# Antibody substitutions at the CcdB interface

The target is the toxin CcdB: MAQYDVFANPSASSAAGIPYVVVIQSDLLDALATRLTLPLARLDFAGKVPAKLCPVVTVKGQRLNALAHYASPLPARLLRQPVDNVAEQAGVLVAALDVVLSGV

The starting antibody Fv, numbered sequentially along each chain: VH: QVQLVQSGAEVKKPGASVKVSCKASGYTPPWLDIHWVRQAPGQGLEWMGRINPHFGNTKYAPRLQDRVTMTRDTSTSTVYMELSSLRSEDTAVYYCARDEMGDGFYWGQGTTVTVSS VL: DVVMTQSPLSLPVTLGQPASISCKSSQSLVNDDGRIFLNWFQQRPGQSPRRLIYEGSNRSSGVPDRFSGSGSGTDFTLKISRVEAEDVGVYYCMQMLYSPSTFGQGTRLEIK

Structure prediction before any mutation:
Amino acid sequence: MAQYDVFANPSASSAAGIPYVVVIQSDLLDALATRLTLPLARLDFAGKVPAKLCPVVTVKGQRLNALAHYASPLPARLLRQPVDNVAEQAGVLVAALDVVLSGV
Amino acid sequence: QVQLVQSGAEVKKPGASVKVSCKASGYTPPWLDIHWVRQAPGQGLEWMGRINPHFGNTKYAPRLQDRVTMTRDTSTSTVYMELSSLRSEDTAVYYCARDEMGDGFYWGQGTTVTVSS
Amino acid sequence: DVVMTQSPLSLPVTLGQPASISCKSSQSLVNDDGRIFLNWFQQRPGQSPRRLIYEGSNRSSGVPDRFSGSGSGTDFTLKISRVEAEDVGVYYCMQMLYSPSTFGQGTRLEIK
Repeated sequence: MAQYDVFANPSASSAAGIPYVVVIQSDLLDALATRLTLPLARLDFAGKVPAKLCPVVTVKGQRLNALAHYASPLPARLLRQPVDNVAEQAGVLVAALDVVLSGV
Repeated sequence: QVQLVQSGAEVKKPGASVKVSCKASGYTPPWLDIHWVRQAPGQGLEWMGRINPHFGNTKYAPRLQDRVTMTRDTSTSTVYMELSSLRSEDTAVYYCARDEMGDGFYWGQGTTVTVSS
Repeated sequence: DVVMTQSPLSLPVTLGQPASISCKSSQSLVNDDGRIFLNWFQQRPGQSPRRLIYEGSNRSSGVPDRFSGSGSGTDFTLKISRVEAEDVGVYYCMQMLYSPSTFGQGTRLEIK
């Protein structure tokens, strides 16, 4: 497991609208039992969202909104087989987290 | 653990509306939807729709979309399902339900709505 | 809408015998990652439903290992290896990949 690894959403009931989660937690915190994640939502599920707070990332060719204001810890045991890694898109994710922290 | 507690039984006349509440306790990630499912006496389960309690966005079953409204109150962690223009065939037990990440999935206790003249 | 078809609709079983319930969907319930969006629920008389199986084959917490789910694509099966008296109730399959989410008609399991 690495920072910016993408996993299938472990919630079966929400996975059709939110197919993935992305780990934003640093690899230096790998001793913790949880990982801070952002949900990656289908564009038609998320609807109208603020572009900087909810940037588009591409996962396996699919464009999705990362919902930074819904950053949530998930148990690491649920995050076993990554399906992608979006480290090359980290800039937009970090910028979205900055909006969460600062409002801008 | 998530617990879903619903409002009490209701008796309504045809043409009226009913509003059922569902209060969620315990931590859940904010992206989890609450689903509404109903069951007429002696019948199977019918999905009515879902609401995201944080975003407020909804999706309704097409069969009900002109009569159902789902809302939420974020300050009390409560969602509501309102069904208008009630008919006798709307007599049912109404459930809310939500999954709790991984292998959890929980149903409320159900709310009996009886529509009779 | 995705149609979920269960068989049989009524299932009388002798205690200690196996039981098998079929669920067929009108569309595949598998996404790009091979993830299966099929659940099984049990509803005991007078109670709310509870989930038995998620993602086609995974038992929910607290569900006895005599319950097993299998299948993929459009064909799914719930099996009970040895039926007990507490297993009486109605069993539903449910798909959650497509909107609206849809249930099978239900299978009533009874002890004969």

All structures and rankings here are computed predictions, and none has been checked by experiment.

## 1. Heavy-chain M101Q

Problem: What does M101Q do in heavy-chain CDR-H3?

Solution: The mutant ranks worse, so the starting design remains the reference. Met101 rests against CcdB Pro10, Ser11 and Leu74, whereas the glutamine cannot be placed reliably. A polar amide probably suits this largely nonpolar patch less well.

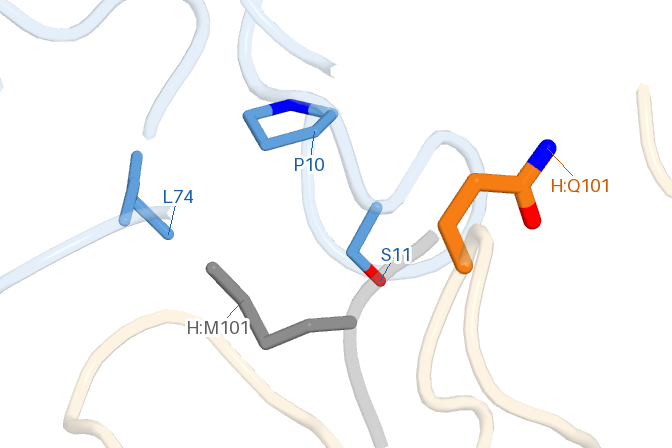
Heavy-chain M101Q, with the old side chain in gray, the new one in orange, and CcdB Pro10, Ser11 and Leu74 in blue. Throughout, dashed lines are the polar contacts of just the one model drawn; the text follows the consensus of the predictions, so the two can differ.

## 2. Light-chain R35Q and N58Y

Problem: How do light-chain R35Q in CDR-L1 and N58Y in CDR-L2 fare together?

Solution: The pair ranks better and becomes the reference. Gln35 keeps arginine's hydrogen bond to the backbone of CcdB Asn9. Tyr58 lies against CcdB Arg80, where asparagine had no stable partner. Light-chain Tyr54 also gains a hydrogen bond to Arg80, and heavy-chain His35 meets CcdB Ser13. The added contacts may explain the gain, but neither substitution is tested alone.

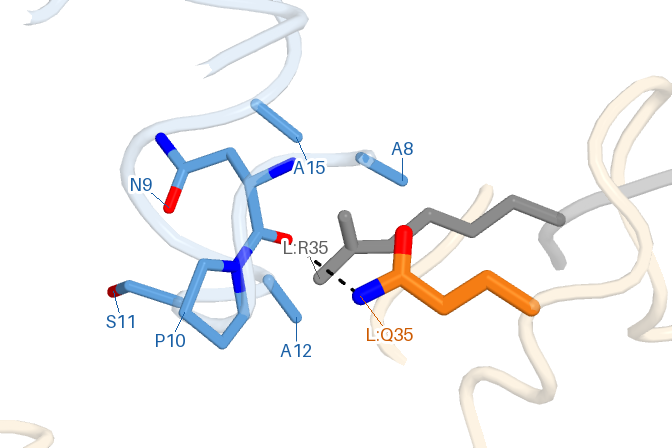
Light-chain R35Q beside CcdB Ala8, Asn9, Pro10 and Ser11.

## 3. Heavy-chain F55I

Problem: How does heavy-chain F55I affect CDR-H2?

Solution: It ranks worse and is dropped. Phe55 spans CcdB Phe45, Leu67 and Tyr70, while isoleucine reaches only Tyr70. The bond from light-chain Tyr54 to CcdB Arg80 also disappears. Both side chains are hydrophobic, so the ring's reach and flat shape seem to matter.

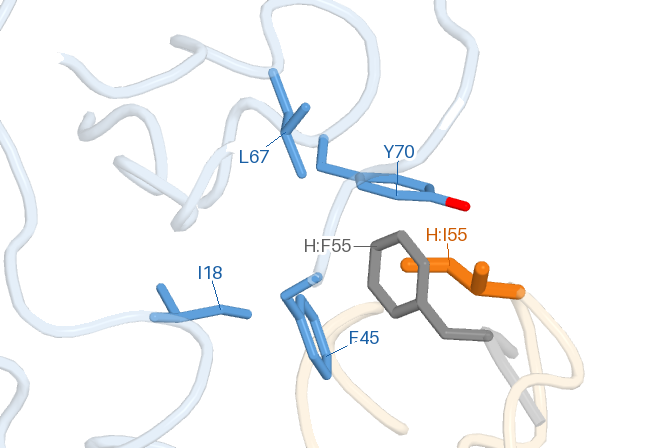
Heavy-chain F55I with CcdB Ile18, Phe45, Leu67 and Tyr70.

## 4. Light-chain D33L and Q35Y

Problem: What happens when light-chain CDR-L1 takes both D33L and Q35Y?

Solution: This mutant ranks far worse, and the reference stands. Asp33 forms a salt bridge with CcdB Lys60, hydrogen-bonds to Tyr20 and touches Val83, while Gln35 bonds to the target's Asn9 backbone. Neither replacement has a dependable modelled position. Losing those polar links is a plausible cause, though the blame cannot be divided.

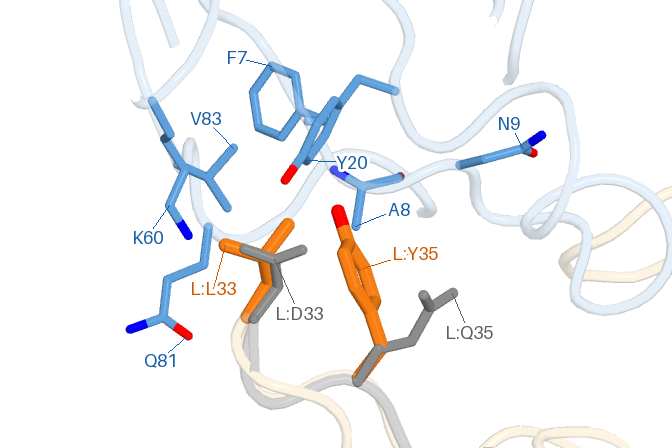
Light-chain D33L and Q35Y laid onto the earlier design's pose, near CcdB Asn9, Tyr20, Lys60 and Val83.

## 5. Heavy-chain D33N and N57L

Problem: Where do heavy-chain D33N in CDR-H1 and N57L in CDR-H2 leave the design?

Solution: It ranks worse, and neither substitution is kept. Asp33 only grazes CcdB Ser13 and Ser14, whereas Asn33 hydrogen-bonds to the backbone and side chain of Ser13. Leu57 sits against CcdB Phe45, as asparagine did. These contacts do not explain the decline.

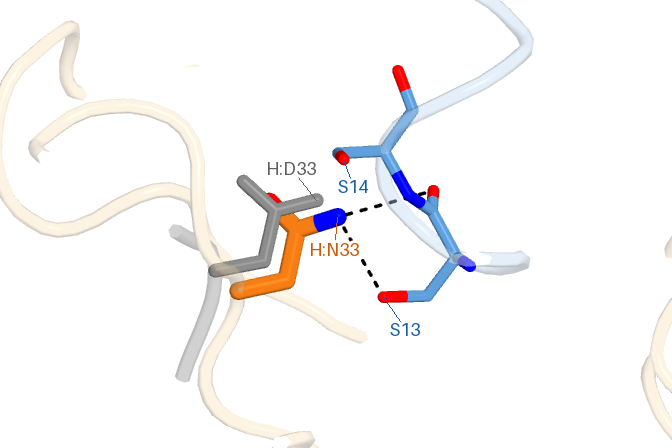
Heavy-chain D33N next to CcdB Ser13 and Ser14.

## 6. Heavy-chain H54A

Problem: What is the effect of heavy-chain H54A in CDR-H2?

Solution: The mutant ranks far better and is the new reference. Histidine makes no lasting contact, but alanine settles against CcdB Tyr70. Heavy-chain Phe55 now also reaches CcdB Ala46, and light-chain Phe37 meets CcdB Ala15. Replacing a ring with a methyl group may let the loop sit more snugly.

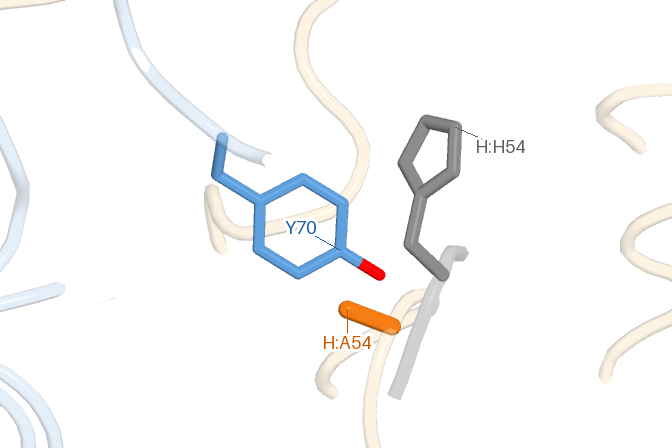
Heavy-chain H54A beside CcdB Tyr70.

## 7. Heavy-chain D33N and light-chain E55F

Problem: How does heavy-chain D33N perform alongside light-chain E55F in CDR-L2?

Solution: The combination ranks worse and is set aside. Asn33 keeps aspartate's contacts with CcdB Ser14 and adds a bond to the Ser13 backbone. Phe55 covers CcdB Pro10 and Ala12, where glutamate only brushed Pro10. However, light-chain Gln35, Phe37 and Tyr54 lose their respective links to CcdB Asn9, Ala12 and Arg80, which may outweigh the gains.

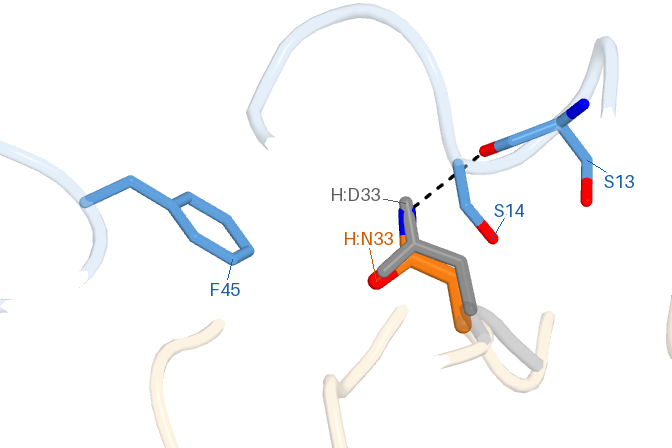
Heavy-chain D33N with CcdB Ser13, Ser14 and Phe45.

## 8. Heavy-chain G102Y and light-chain Q35T

Problem: What follows from heavy-chain G102Y in CDR-H3 plus light-chain Q35T?

Solution: They rank far worse, leaving the reference in place. Tyr102 presses on CcdB Leu78, which glycine hardly reached, but the shorter Thr35 loses the bond to CcdB Asn9. Light-chain Asp33 also loses its bond to CcdB Tyr20. Those losses, or the removal of glycine's flexibility, could be responsible.

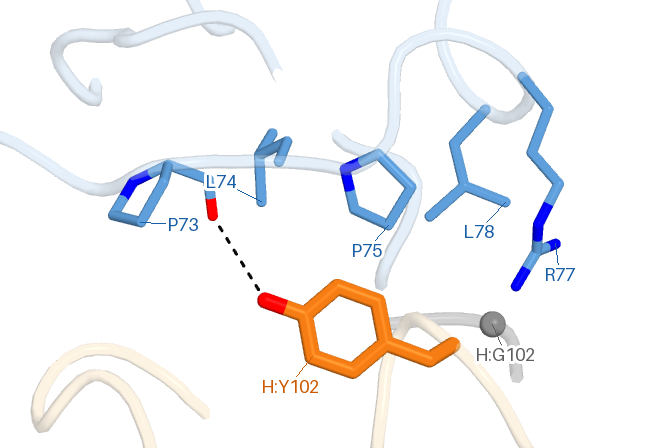
Heavy-chain G102Y near CcdB Leu74, Pro75, Arg77 and Leu78, with the old binder laid onto the new pose.

## 9. Heavy-chain P29V and A54N

Problem: How do heavy-chain P29V in CDR-H1 and A54N compare with the reference?

Solution: They rank about the same and are not adopted. Val29 skims CcdB Ser72, Pro73 and Leu74, where proline had no consistent contact. Asn54 touches CcdB Tyr70 as alanine does and adds a hydrogen bond to it. A compact polar residue seems acceptable there, at least in this pairing.

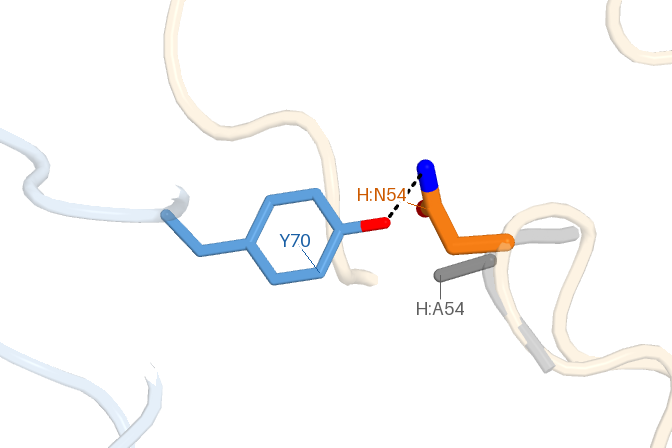
Heavy-chain A54N beside CcdB Tyr70.

## 10. Heavy-chain D103Y and light-chain M96E

Problem: What comes of heavy-chain D103Y in CDR-H3 with light-chain M96E in CDR-L3?

Solution: The ranking hardly moves, and the reference stays. Tyr103 trades aspartate's salt bridge with CcdB Arg77 for contact with Pro75. Glu96 keeps methionine's contact with CcdB Ser13, hydrogen-bonds to it and reaches Ala12. A loss and a gain may cancel, or both changes may matter little.

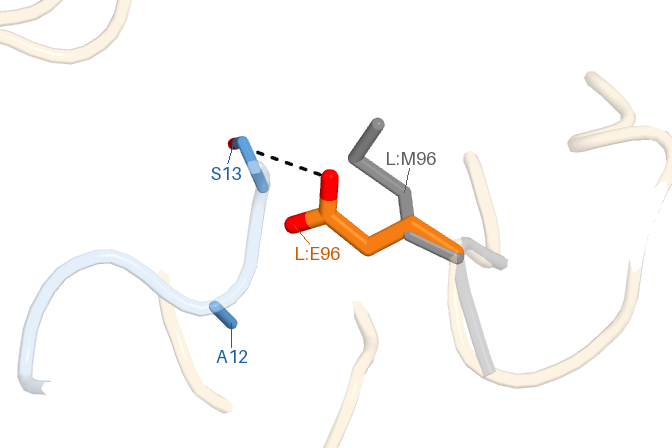
Light-chain M96E with CcdB Ala12 and Ser13.

## 11. Heavy-chain F55W

Problem: What does a larger ring, heavy-chain F55W, do in CDR-H2?

Solution: Tryptophan ranks far worse, so phenylalanine stays. Trp55 still touches CcdB Phe45, Leu67 and Tyr70 but exchanges Ala46 for Ile18. Heavy-chain His35 also loses its bond to the CcdB Ser13 backbone. With isoleucine ranking worse too, this patch appears to favor phenylalanine's particular size and shape.

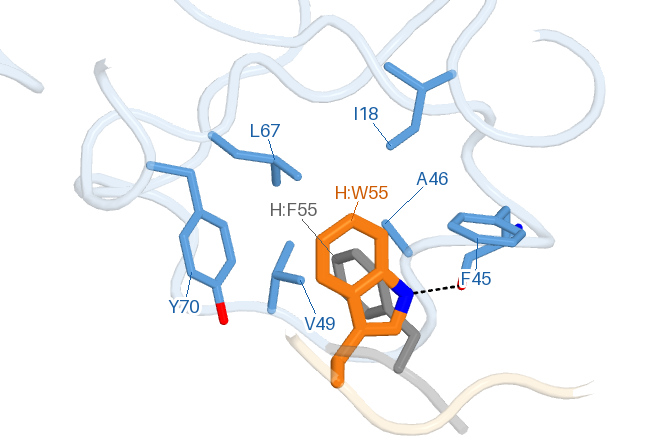
Heavy-chain F55W among CcdB Ile18, Phe45, Ala46, Leu67 and Tyr70.

## 12. Light-chain D32T

Problem: How does the design respond to light-chain D32T in CDR-L1?

Solution: It ranks roughly level with the reference, which is retained. Aspartate and threonine both make only glancing contact with CcdB Lys60, suggesting that this charge contributes little.

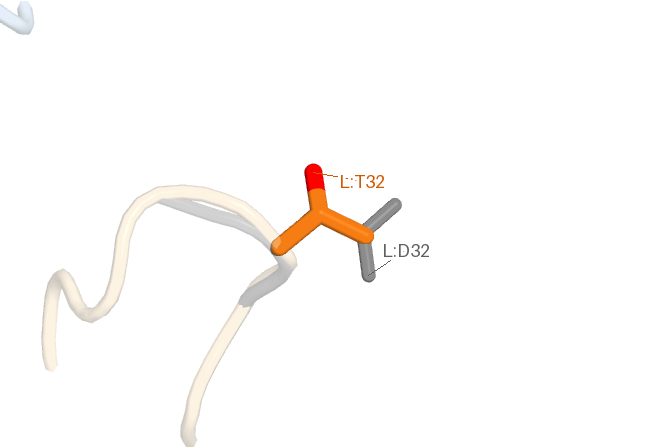
Light-chain D32T, with no CcdB residue close enough to be drawn.

## 13. Light-chain D33R

Problem: What happens one position along, with light-chain D33R?

Solution: The mutant ranks far worse and is discarded. Arginine still touches CcdB Tyr20 but loses aspartate's hydrogen bond to it, the Val83 contact and the Lys60 salt bridge. A positive charge near that lysine is probably unfavorable. Contacts shift elsewhere too, and a new salt bridge from light-chain Glu55 to CcdB Arg80 does not rescue the design.

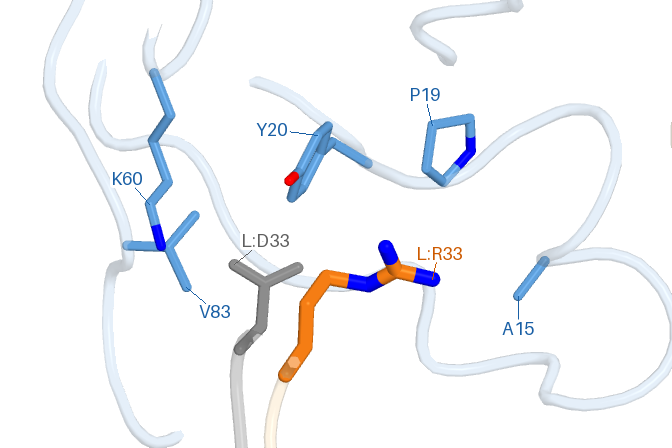
Light-chain D33R with CcdB Tyr20, Lys60 and Val83.

## 14. Heavy-chain W31H and light-chain D33W

Problem: How do heavy-chain W31H in CDR-H1 and light-chain D33W rank together?

Solution: They rank far worse, and neither is carried forward. In the reference, Trp31 lies against CcdB Ile18, Pro39 and Tyr70 and hydrogen-bonds to Ser72, while light-chain Asp33 holds CcdB Tyr20 and Lys60. The placement of both new residues is uncertain. Histidine offers less nonpolar surface and tryptophan cannot form a salt bridge, so either could contribute.

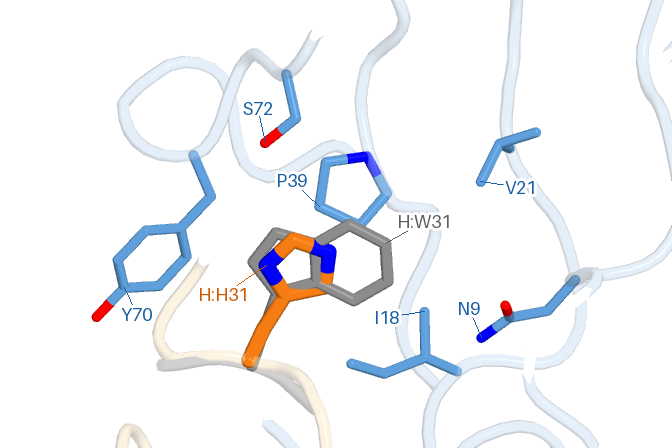
Heavy-chain W31H among CcdB Ile18, Val21, Pro39, Tyr70 and Ser72.

## 15. Light-chain M96V and S101F

Problem: What do light-chain M96V and S101F do in CDR-L3?

Solution: This mutant ranks better and takes over as the reference. Val96 touches CcdB Ala12 as well as methionine's partner, Ser13. Phe101 also meets CcdB Ser13, where the binder's serine had no regular contact. Heavy-chain His35 and Asp99 gain hydrogen bonds to that same target residue, and heavy-chain Met101 reaches CcdB Leu78. Together, the substitutions seem to enclose the helical Ala12 and Ser13 more closely.

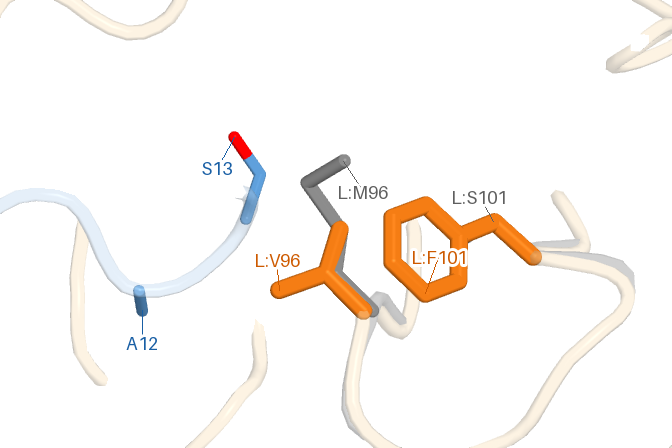
Light-chain M96V and S101F beside CcdB Ala12 and Ser13.

## 16. Light-chain Y58L

Problem: Where does light-chain Y58L in CDR-L2 land?

Solution: The result is a near tie, and tyrosine is kept. Leucine likewise rests against CcdB Arg80, although light-chain Tyr54 loses its hydrogen bond to that residue. Neither the ring at position 58 nor that bond appears essential.

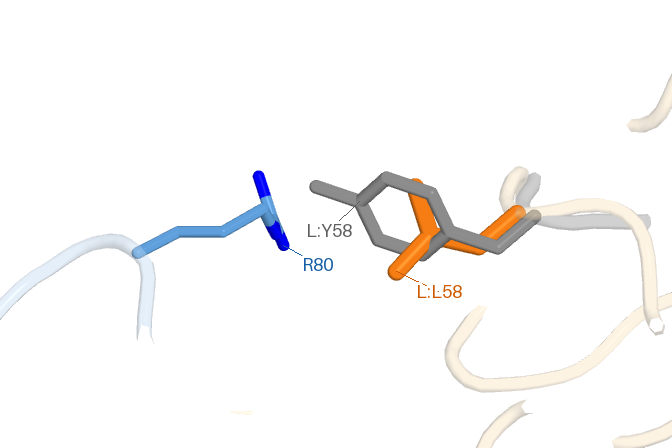
Light-chain Y58L next to CcdB Arg80.

## 17. Heavy-chain A54Y

Problem: How does heavy-chain A54Y fare in CDR-H2?

Solution: It ranks worse, so alanine remains. Ala54 sits against CcdB Tyr70, while the much larger tyrosine scarcely contacts it. Given the histidine and asparagine results, this position seems to accommodate compact side chains more readily than rings.

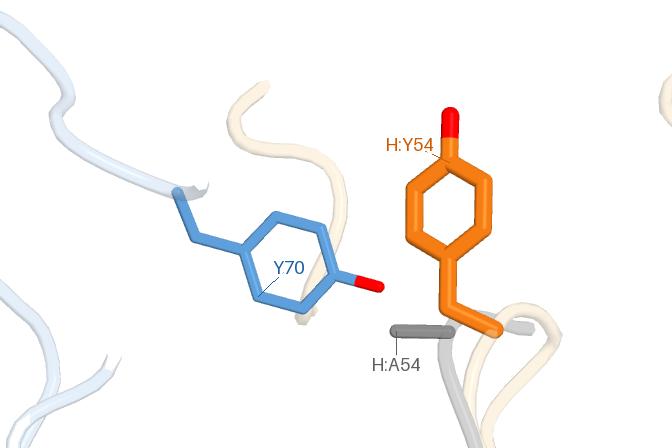
Heavy-chain A54Y beside CcdB Tyr70.

## 18. Heavy-chain D33L and light-chain Y58S

Problem: What results from heavy-chain D33L combined with light-chain Y58S?

Solution: The pair ranks far worse, and the reference holds. Leu33 still touches CcdB Ser14 but lacks the backbone hydrogen bond seen with aspartate. Ser58 gives up tyrosine's contact with CcdB Arg80. Light-chain Tyr54 also loses its bond to Arg80, and heavy-chain Phe55 no longer reaches CcdB Ala46. Either substitution may account for the drop.

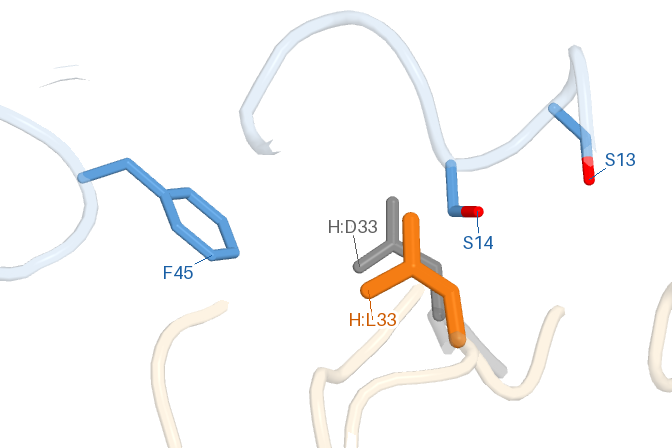
Heavy-chain D33L with CcdB Ser13, Ser14 and Phe45.

## The best-ranked design

Mutant 15 is the best overall and ranks far better than the start, with a confidently predicted interface. It carries heavy-chain H54A and light-chain R35Q, N58Y, M96V and S101F.

Its sequence is: VH: QVQLVQSGAEVKKPGASVKVSCKASGYTPPWLDIHWVRQAPGQGLEWMGRINPAFGNTKYAPRLQDRVTMTRDTSTSTVYMELSSLRSEDTAVYYCARDEMGDGFYWGQGTTVTVSS VL: DVVMTQSPLSLPVTLGQPASISCKSSQSLVNDDGQIFLNWFQQRPGQSPRRLIYEGSYRSSGVPDRFSGSGSGTDFTLKISRVEAEDVGVYYCMQVLYSPFTFGQGTRLEIK

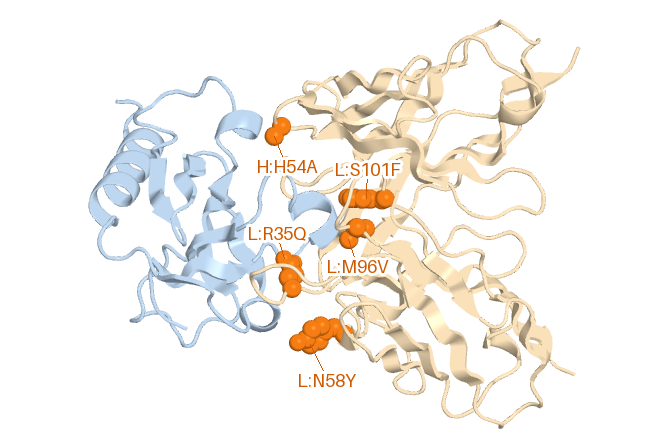
The whole final complex, with CcdB in pale blue, the antibody in pale orange and the side chains that differ from the start as orange spheres.

## What CcdB wants from a binder

On the heavy chain, the predictions favor well-fitted nonpolar side chains. Phe55 covers CcdB Phe45, Leu67 and Tyr70, with a compact neighbor such as alanine at position 54. Met101 lies against CcdB Pro10, Leu74 and Leu78. Trp31 spans the target's Ile18, Pro39 and Tyr70, although its contribution is never isolated.

On the light chain, they favor Asp33 facing CcdB Lys60 and Tyr20, a hydrogen-bonding residue at position 35 long enough to reach the CcdB Asn9 backbone, and tyrosine or leucine at position 58 against CcdB Arg80. Around CcdB Ala12 and Ser13, they favor light-chain Val96 and Phe101 as a pair, alongside hydrogen bonds from heavy-chain His35 and Asp99.

The predictions argue against rings at heavy-chain position 54, isoleucine or tryptophan at 55, glutamine at 101, and a positive charge at light-chain position 33. Every mutant replacing heavy-chain Asp33 also ranks worse, though each carries a second substitution. An added contact is no guarantee of a better ranking, so judge each substitution by what happens across the whole modelled interface.